Designing a minibinder for a Xanthomonadaceae single-stranded DNA-binding protein

How can a small protein cover a surface that mixes greasy side chains, charged groups and exposed backbone, when every polar atom it buries must give up water? That is the problem at this mostly β-strand site on a single-stranded DNA-binding protein from Xanthomonadaceae. All structures and effects described here come from computation, not experiment.

Target: MRLPFKNVTVFAGYVGNDPELRALASGDATLSLRIVSKHSYKQDNVWHTQDEWLTAVFYRALAEEVAARGIKRGSFVHVEGRRHTRSWTDGSGNKKNTQEVVVSAWHEIVVTQAEDAADNPMAAASPQKPPRPRPDREPNPARATTATGDFA

Starting binder: SPPGNYSPEELEEIYRLFKEVYEKTDDPELQMLLRVEITLMEKYPDIVQYLEIIDPSNGGRIYTFDEAVRRAREWRRNQ

Predicted structure:
């Protein structure tokens, strides 16, 4: 008898990229979203923002759903899935890895009759401050659509 | 549907209700709805009652916070 293992990540936030629907070598559809959850707080009468990024990877029907809904940068989504570490060796021979969530369920989140921008979660989470560096130095898993597409 | 009009105390009671129903119900749709609502309540407690959840299939069915509350309350009453 094996002990049950749990590997579930639930995350909600803004989409930081304009996704591209791509095909794996198998012909299966794939798509990636870079999702940020923002936490704003006030300290000494100055607003600060703390960002947490997640790469969500969609396969097959789920990837097609995301594309069909027109999800883009600025969309707000809820995702659930399994955490997976993707590894590769770069052109210099250095071993790299990144963590992704392979999505099993997702929903788009919108504001009910957004009549006041101050109450809009997308407006509140997108301050007009200078852009902060994004954690995007790794290969885009969807762009890494090598004809093989052999990672999770 | 109109935005919710829940006080902070009412939202706390709804959160406890959502957690209870989520753990006990065998209705897959209600389980999924409450999992999303609980996540949004924990992350965005100040605005969750103004958020709608869009089902990505079937032309984008919309779930409101008020609907989730009504369904959770109905479930508990039928116990």
């Amino acid at each position: 008898m094996r002990l049950p293992f749990k590997n579930v990540t639930v995350f909600a936030g803004y989409v930081g990229n304009d996704p591209e629907l791509r095909a794996l070598a198998s012909g299966d559809a794939t798509l990636s979203l870079r999702i940020v959850s923002k936490h704003s707080y006030k300290q000494d009468n100055v607003w600060h923002t703390q960002d947490e990024w997640l790469t969500a990877v969609f396969y097959r029907a789920l990837a097609e759903e995301v594309a069909a809904r027109g999800i883009k940068r600025g969309s707000f989504v809820h995702v659930e899935g399994r955490r997976h570490t993707r590894s590769w060796t770069d052109g210099s021979g250095n071993k790299k890895n990144t963590q992704e969530v392979v999505v099993s369920a997702w929903h788009e989140i919108v504001v009910t009759q957004a009549e006041d921008a101050a109450d809009n979660p997308m407006a509140a989470a997108s301050p007009q401050k200078p852009p902060r560096p994004r954690p995007d130095r790794e290969p885009n898993p969807a762009r890494a659509t090598t004809a093989t597409g052999d990672f999770a | 549907s109109p935005p919710g009009n829940y006080s902070p105390e009412e939202l706390e009671e709804i959160y406890r209700l959502f957690k209870e129903v989520y753990e006990k119900t065998d209705d897959p749709e209600l389980q999924m709805l409450l999992r999303v609502e609980i996540t949004l309540m924990e992350k965005y407690p100040d605005i969750v009652q103004y958020l709608e959840i869009i089902d990505p299939s079937n032309g984008g069915r919309i779930y409101t916070f008020d609907e989730a509350v009504r369904r959770a309350r109905e479930w508990r009453r039928n116990q």

The 79-residue binder lays its second helix across the site and pairs its first strand with the target's. Each round mutates the running best and is compared with it.

1. What does Ser1His+Tyr50Ser do? Predicted affinity holds about level, and the starting design stays. Position 1 has no lasting contact either way. Loop residue 50 hydrogen-bonds to target Thr112 through its backbone, which serine does just as tyrosine does.

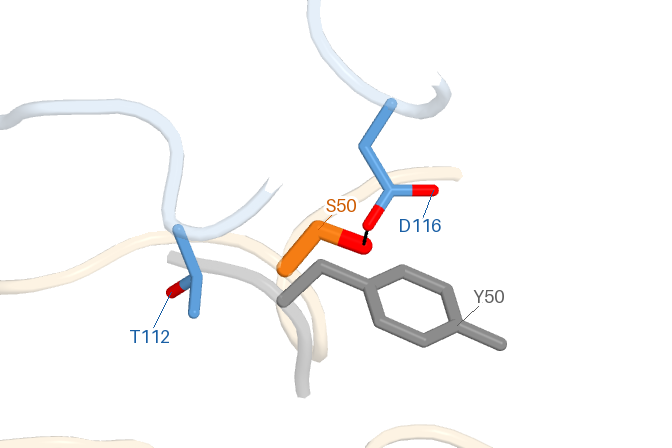
Tyr50Ser near target Thr112 and Asp116, with the old side chain gray, the new one orange and target residues blue. These views use one predicted model apiece and draw its polar contacts as dashes; a bond that most other predictions lack is treated as absent in the text.

2. How does Arg35Asp+Glu52Arg fare? Predicted affinity falls sharply, and the binder cannot be placed reliably. Helix residue Arg35 originally forms a salt bridge with target Glu80, which aspartate would probably repel. Strand residue Glu52, hydrogen-bonded to target Val110 and Thr112, also reverses charge, so either mutation could be responsible.

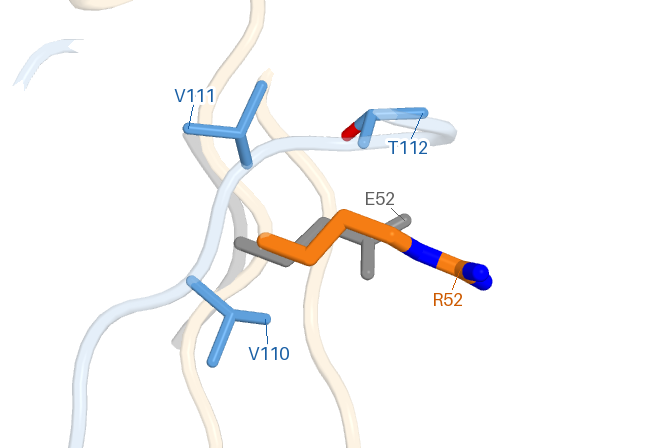
Glu52Arg, overlaid on the earlier pose, near target Val110, Val111 and Thr112.

3. What follows from Tyr44Phe+Pro56Phe? By the model, the binder is far less likely to bind. Loop residue 44 still meets target Phe76 but, lacking a hydroxyl, loses its hydrogen bond to the target's Ala12 backbone. In another loop, residue 56 keeps target Trp106 and trades His107 for Arg69. The missing bond is a plausible cause, though not an isolated one.

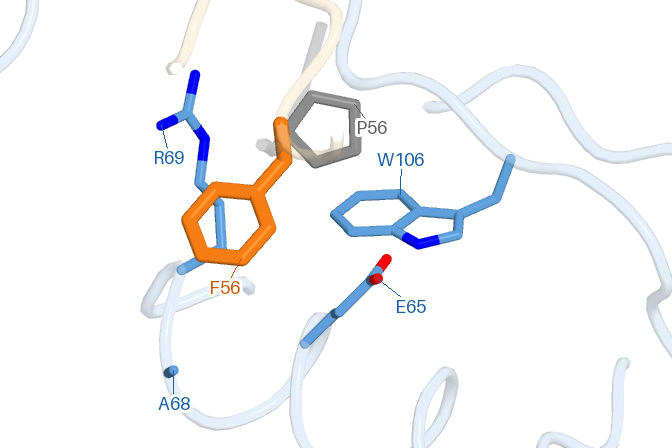
Pro56Phe near target Glu65, Arg69 and Trp106, with the old binder overlaid on the new pose.

4. What about Glu52Ile+Gly59Asp? Predicted affinity rises, and the pair enters the running best. Ile52 gives up a hydrogen bond to target Thr112 but keeps the backbone bond to Val110 and rests against both, a natural setting for a branched, nonpolar side chain. Position 59 remains out of contact. As the binder moves, its Ser57 gains a hydrogen bond to target Glu65, so the benefit may be distributed.

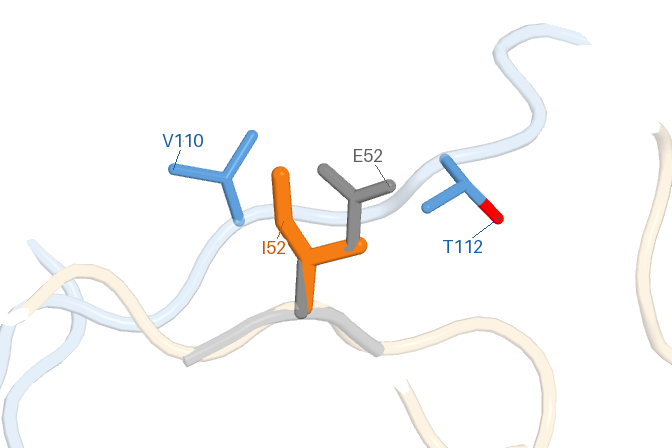
Glu52Ile near target Val110 and Thr112, with the old binder overlaid on the new pose.

5. Where does Tyr15Leu+Ile53Thr+Ser57His lead? Predicted affinity drops steeply, leaving no trustworthy complex. Strand residue Ile53 previously lies against target His107 and Ile109, where threonine offers less nonpolar surface. Ser57's bond to target Glu65 is also at stake, and Tyr15, off the interface in the first helix, could matter to the fold.

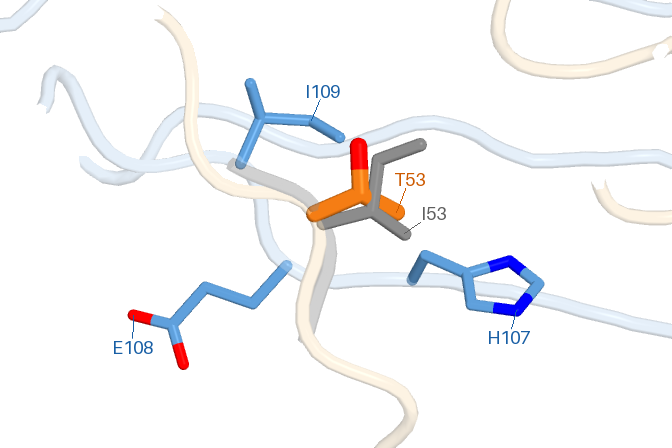
Ile53Thr, overlaid on the earlier pose, near target His107, Glu108 and Ile109.

6. How does Ser1Asp+Tyr50Asn+Leu51Ala compare? The model makes binding more likely, and all three are carried forward. Asp1 stays clear of the target, and Asn50 keeps the backbone bonds to target Thr112. Strand residue 51, formerly pressed against target Ile109 and Val111, now only grazes them. Perhaps this lets the binder settle differently: its Ile47 reaches target Phe76 and Val111, and its Tyr44 adds a hydrogen bond to target Ser37.

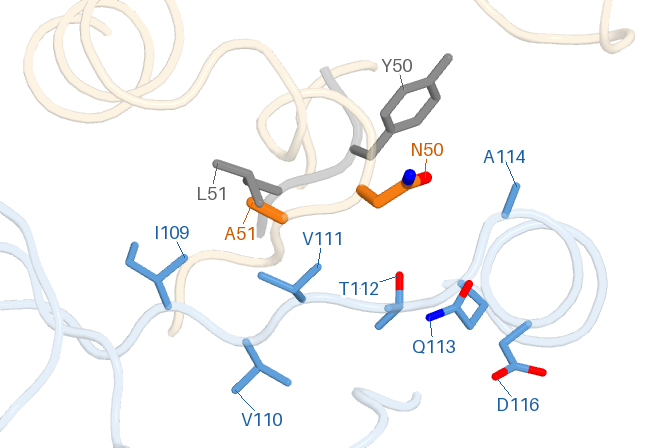
Tyr50Asn and Leu51Ala beside the target stretch from Ile109 to Ala114.

7. What comes of Met32Tyr+Pro56Leu? Binding becomes far less likely by the model, which finds no dependable arrangement. Beforehand, helix residue Met32 and loop residue Pro56 both touch target His107, and Pro56 also meets Glu65 and Trp106. A rigid ring at 32 might crowd the histidine, but the two mutations cannot be separated.

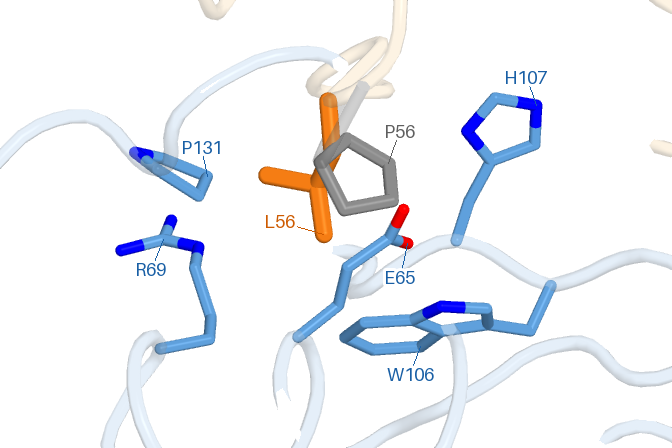
Pro56Leu near target Glu65, Arg69, Trp106 and His107.

8. What does Lys43Gly do alone? Predicted affinity rises, and glycine joins the running best. At the end of the second helix, lysine only brushes target His39, and glycine only brushes Lys38, so local contacts explain little. Glycine may ease the turn into the Tyr44 loop. Farther away, binder Asp55, Pro56 and Ser57 regain contact with target His107, Arg69 and Glu65, respectively.

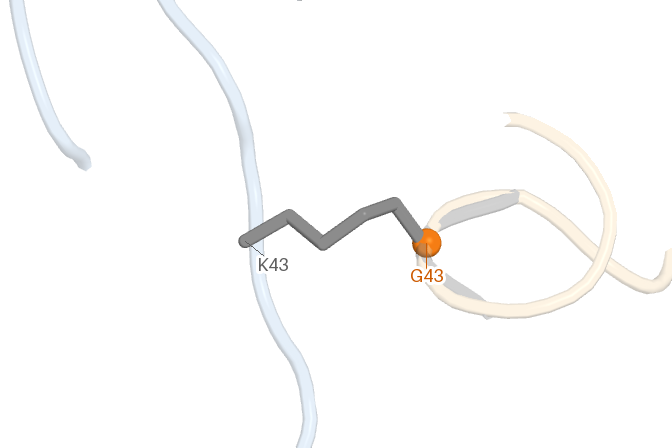
Lys43Gly, with the old binder overlaid on the new pose and no target residue close enough to draw.

9. How does Gly43Asp+Ala51Val+Arg61Ile turn out? Predicted affinity falls, despite added contacts. Asp43 forms a salt bridge with target Arg134, and Val51 leans on target Ile109 and Val111, while position 61 in the second strand stays unengaged. Losing glycine's flexibility or refilling the space at 51 may outweigh these additions.

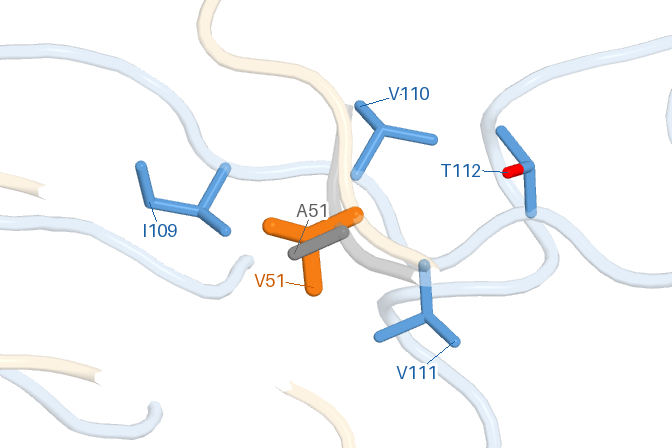
Ala51Val near target Ile109 and Val111, with the old binder overlaid on the new pose.

10. And Gly43Gln+Asp46Gln+Arg61Phe? This variant is less likely to bind, by the model. Gln43 skims target Ala12, while loop position 46 and strand position 61 remain out of contact. The contacts gained in round 8 disappear, consistent with a preference for glycine at 43, although Arg61 is also replaced here and in round 9.

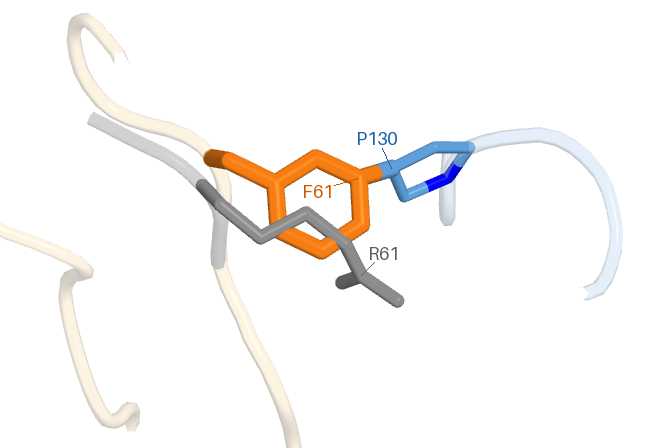
Arg61Phe near target Pro130, with the old binder overlaid on the new pose.

11. What happens with Leu40Tyr+Asp55Glu? Predicted affinity falls a long way, with no credible placement. In the running best, helix residue Leu40 nestles against target Phe76 and Ile109, and strand residue Asp55 touches target His107. Tyrosine may be too large and polar for leucine's niche, though the longer acid could contribute.

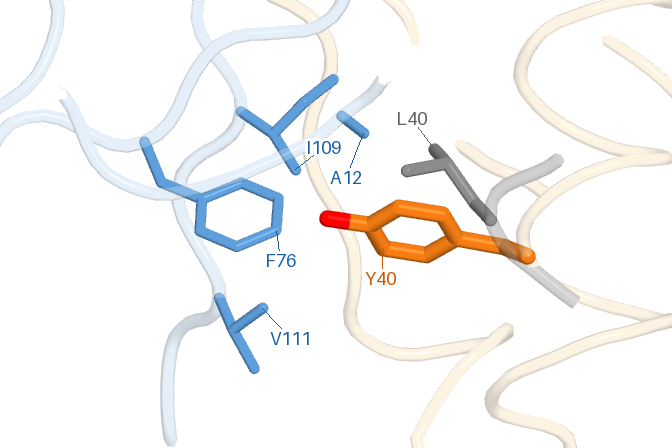
Leu40Tyr near target Ala12, Phe76, Ile109 and Val111.

12. What is the effect of Ile47Trp+Ile52Phe+Gly60Trp? Predicted affinity is essentially unchanged, and the running best stands. Loop residue 47 adds target Ile109 and Pro130 to its contacts, Phe52 adds Ala124, and strand residue Trp60 newly reaches Glu65, Arg69 and Trp106. Losses at binder Pro56 and Ser57 may offset the extra aromatic surface.

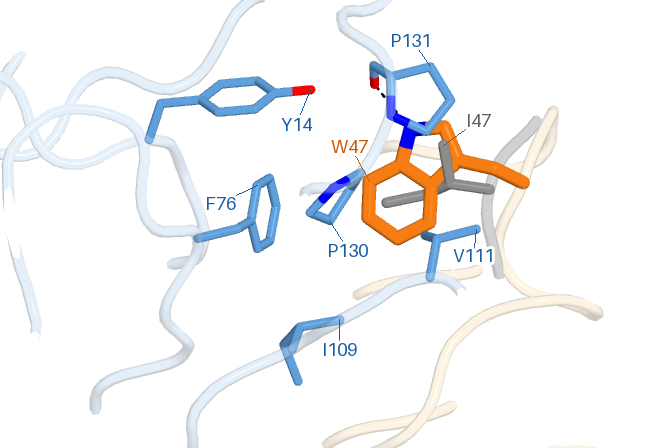
Ile47Trp near target Phe76, Ile109, Val111 and Pro130, with the old binder overlaid on the new pose.

13. How does Val36Ala+Leu40Ile perform? Predicted affinity declines. On the second helix, residue 36 keeps target His78 but loses His107, while residue 40 keeps target Ile109 but loses Phe76. Binder Tyr44 also loses its bond to target Ala12. Side-chain size and shape seem to matter here, beyond simply being nonpolar.

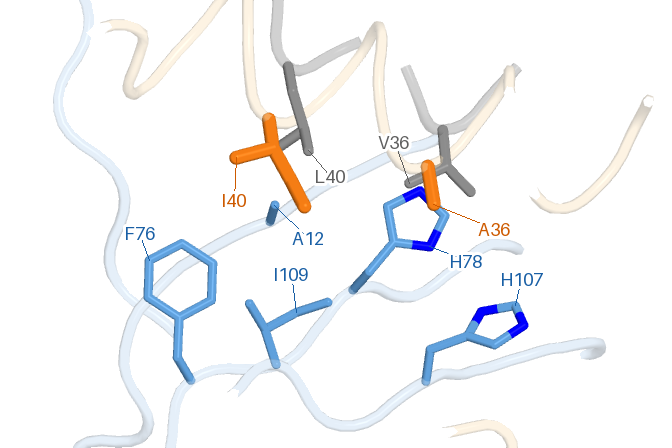
Val36Ala and Leu40Ile near target Phe76, His78, His107 and Ile109.

14. What does Ser57Gln+Asp59Phe+Gly60Thr bring? By the model, binding is about as likely as before, and nothing is kept. Gln57 preserves the hydrogen bond to target Glu65, loop residue Phe59 finds target Ala68 and Arg69, and Thr60 stays uninvolved. Binder Val36, Asp55 and Pro56 each lose a contact, suggesting an even trade.

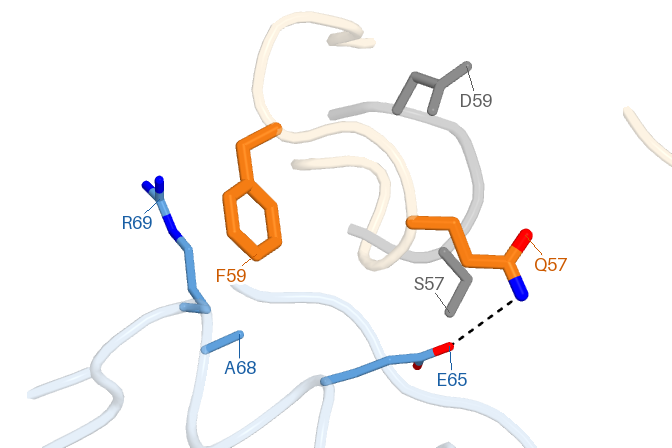
Ser57Gln and Asp59Phe near target Glu65, Ala68 and Arg69, with the old binder overlaid on the new pose.

15. What results from Tyr44Phe+Asp46Leu+Ala51Val? Predicted affinity falls heavily. Phe44 retains target Phe76 but cannot hydrogen-bond to Ala12 or Ser37. Val51 again meets target Ile109 and Val111, while binder Leu40 and Ile47 lose Phe76; Leu46 makes no lasting contact. Together with round 3, this points toward the tyrosine hydroxyl as an anchor.

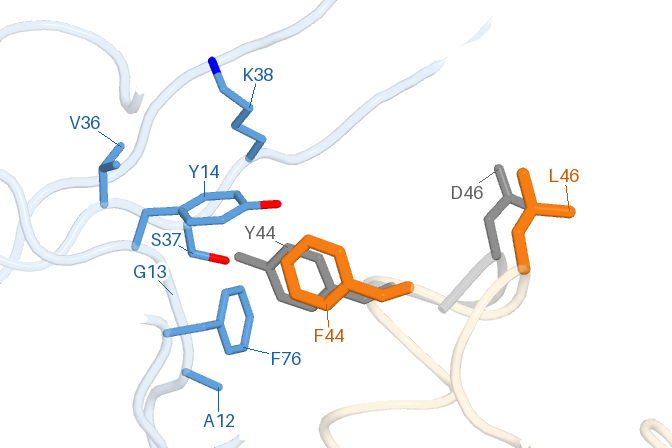
Tyr44Phe and Asp46Leu, with target Ala12, Ser37 and Phe76 among the residues drawn.

16. How about Tyr44Leu+Ser57Tyr+Asp59Tyr? The model rates binding far less likely. Leu44 likewise keeps target Phe76 without the hydrogen bonds. Tyr57 abandons target Glu65 for Arg134, and Tyr59 touches target Lys129. The recurring loss at 44 is the leading suspect, though that position is never changed alone.

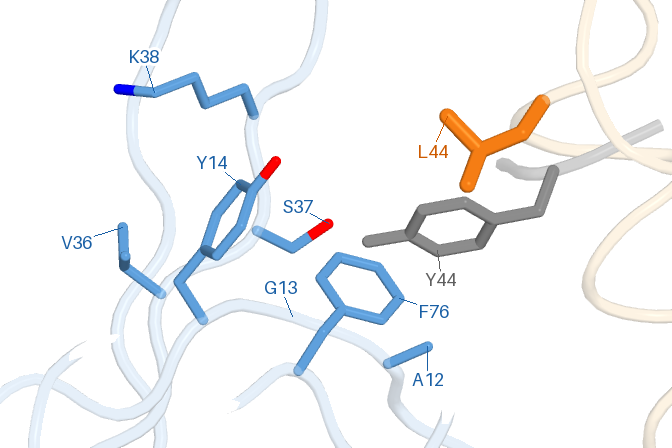
Tyr44Leu near target Ala12, Ser37 and Phe76.

17. What does Val36Gln+Asp46Arg+Arg61Tyr do? Predicted affinity drops markedly. Gln36 keeps target His78 and His107 and even hydrogen-bonds to the latter. Arg46 stays unengaged, and Tyr61 reaches target Pro133, while binder Ile47 loses target Phe76 and Ser57 its bond to target Glu65. Burying an amide in valine's place may cost more than its hydrogen bond repays.

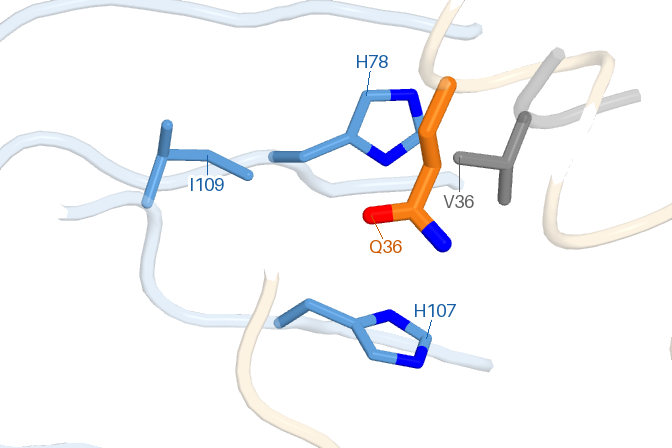
Val36Gln near target His78, His107 and Ile109.

18. What does Pro56Met do alone? Predicted affinity hardly moves, so proline stays. Methionine keeps target Arg69 and Trp106 and adds Glu65. Proline thus appears replaceable, and the losses in rounds 3 and 7 may reflect the particular replacements or their companion mutations.

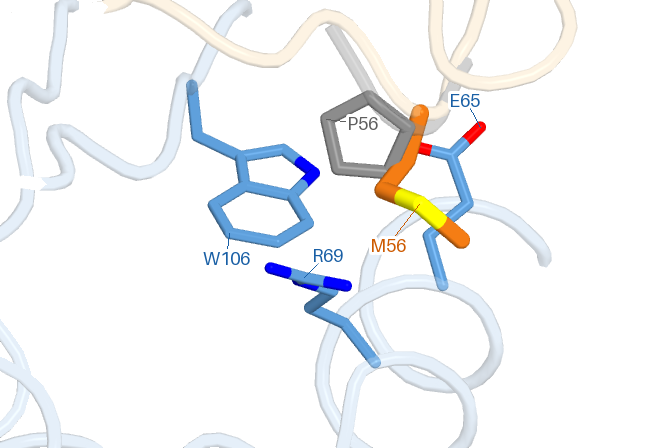
Pro56Met near target Glu65, Arg69 and Trp106, with the old binder overlaid on the new pose.

The overall best comes from round 8 and carries Ser1Asp+Lys43Gly+Tyr50Asn+Leu51Ala+Glu52Ile+Gly59Asp. Its predicted affinity is far above the starting design's, and its interface is modelled with confidence.

Final binder: DPPGNYSPEELEEIYRLFKEVYEKTDDPELQMLLRVEITLMEGYPDIVQNAIIIDPSNDGRIYTFDEAVRRAREWRRNQ

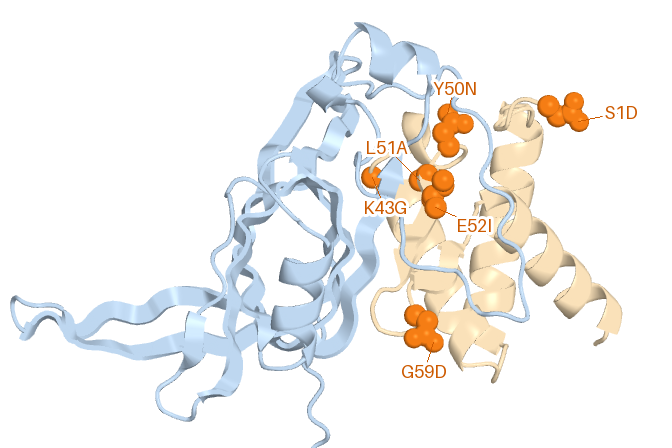
The final complex, with the target pale blue, the binder pale orange and side chains that differ from the start as orange spheres.

What does this target want from a binder? The predictions favor a strand whose backbone pairs with target Glu108, Val110 and Thr112 through binder positions 54, 52 and 50, with nonpolar side chains from 52 to 54 and a small one at 51. On the helix, they favor Met32 and Val36 against target His107, Arg35 opposite target Glu80, and Leu40 against target Phe76 and Ile109. Beyond it, they favor Gly43, a nonpolar residue at 47, and Tyr44 with its hydroxyl available to target Ala12 and Ser37. Proline or methionine at 56 covers target Trp106.

Only the mutations at 43 and 56 are tested singly, so the other preferences are inferred. With that caution, the predictions argue against removing the hydroxyl at 44, reversing the charge at 35, reshaping 36 or 40, and putting polar residues at 36 or 53. Extra bulk around the rim adds contacts without raising predicted affinity.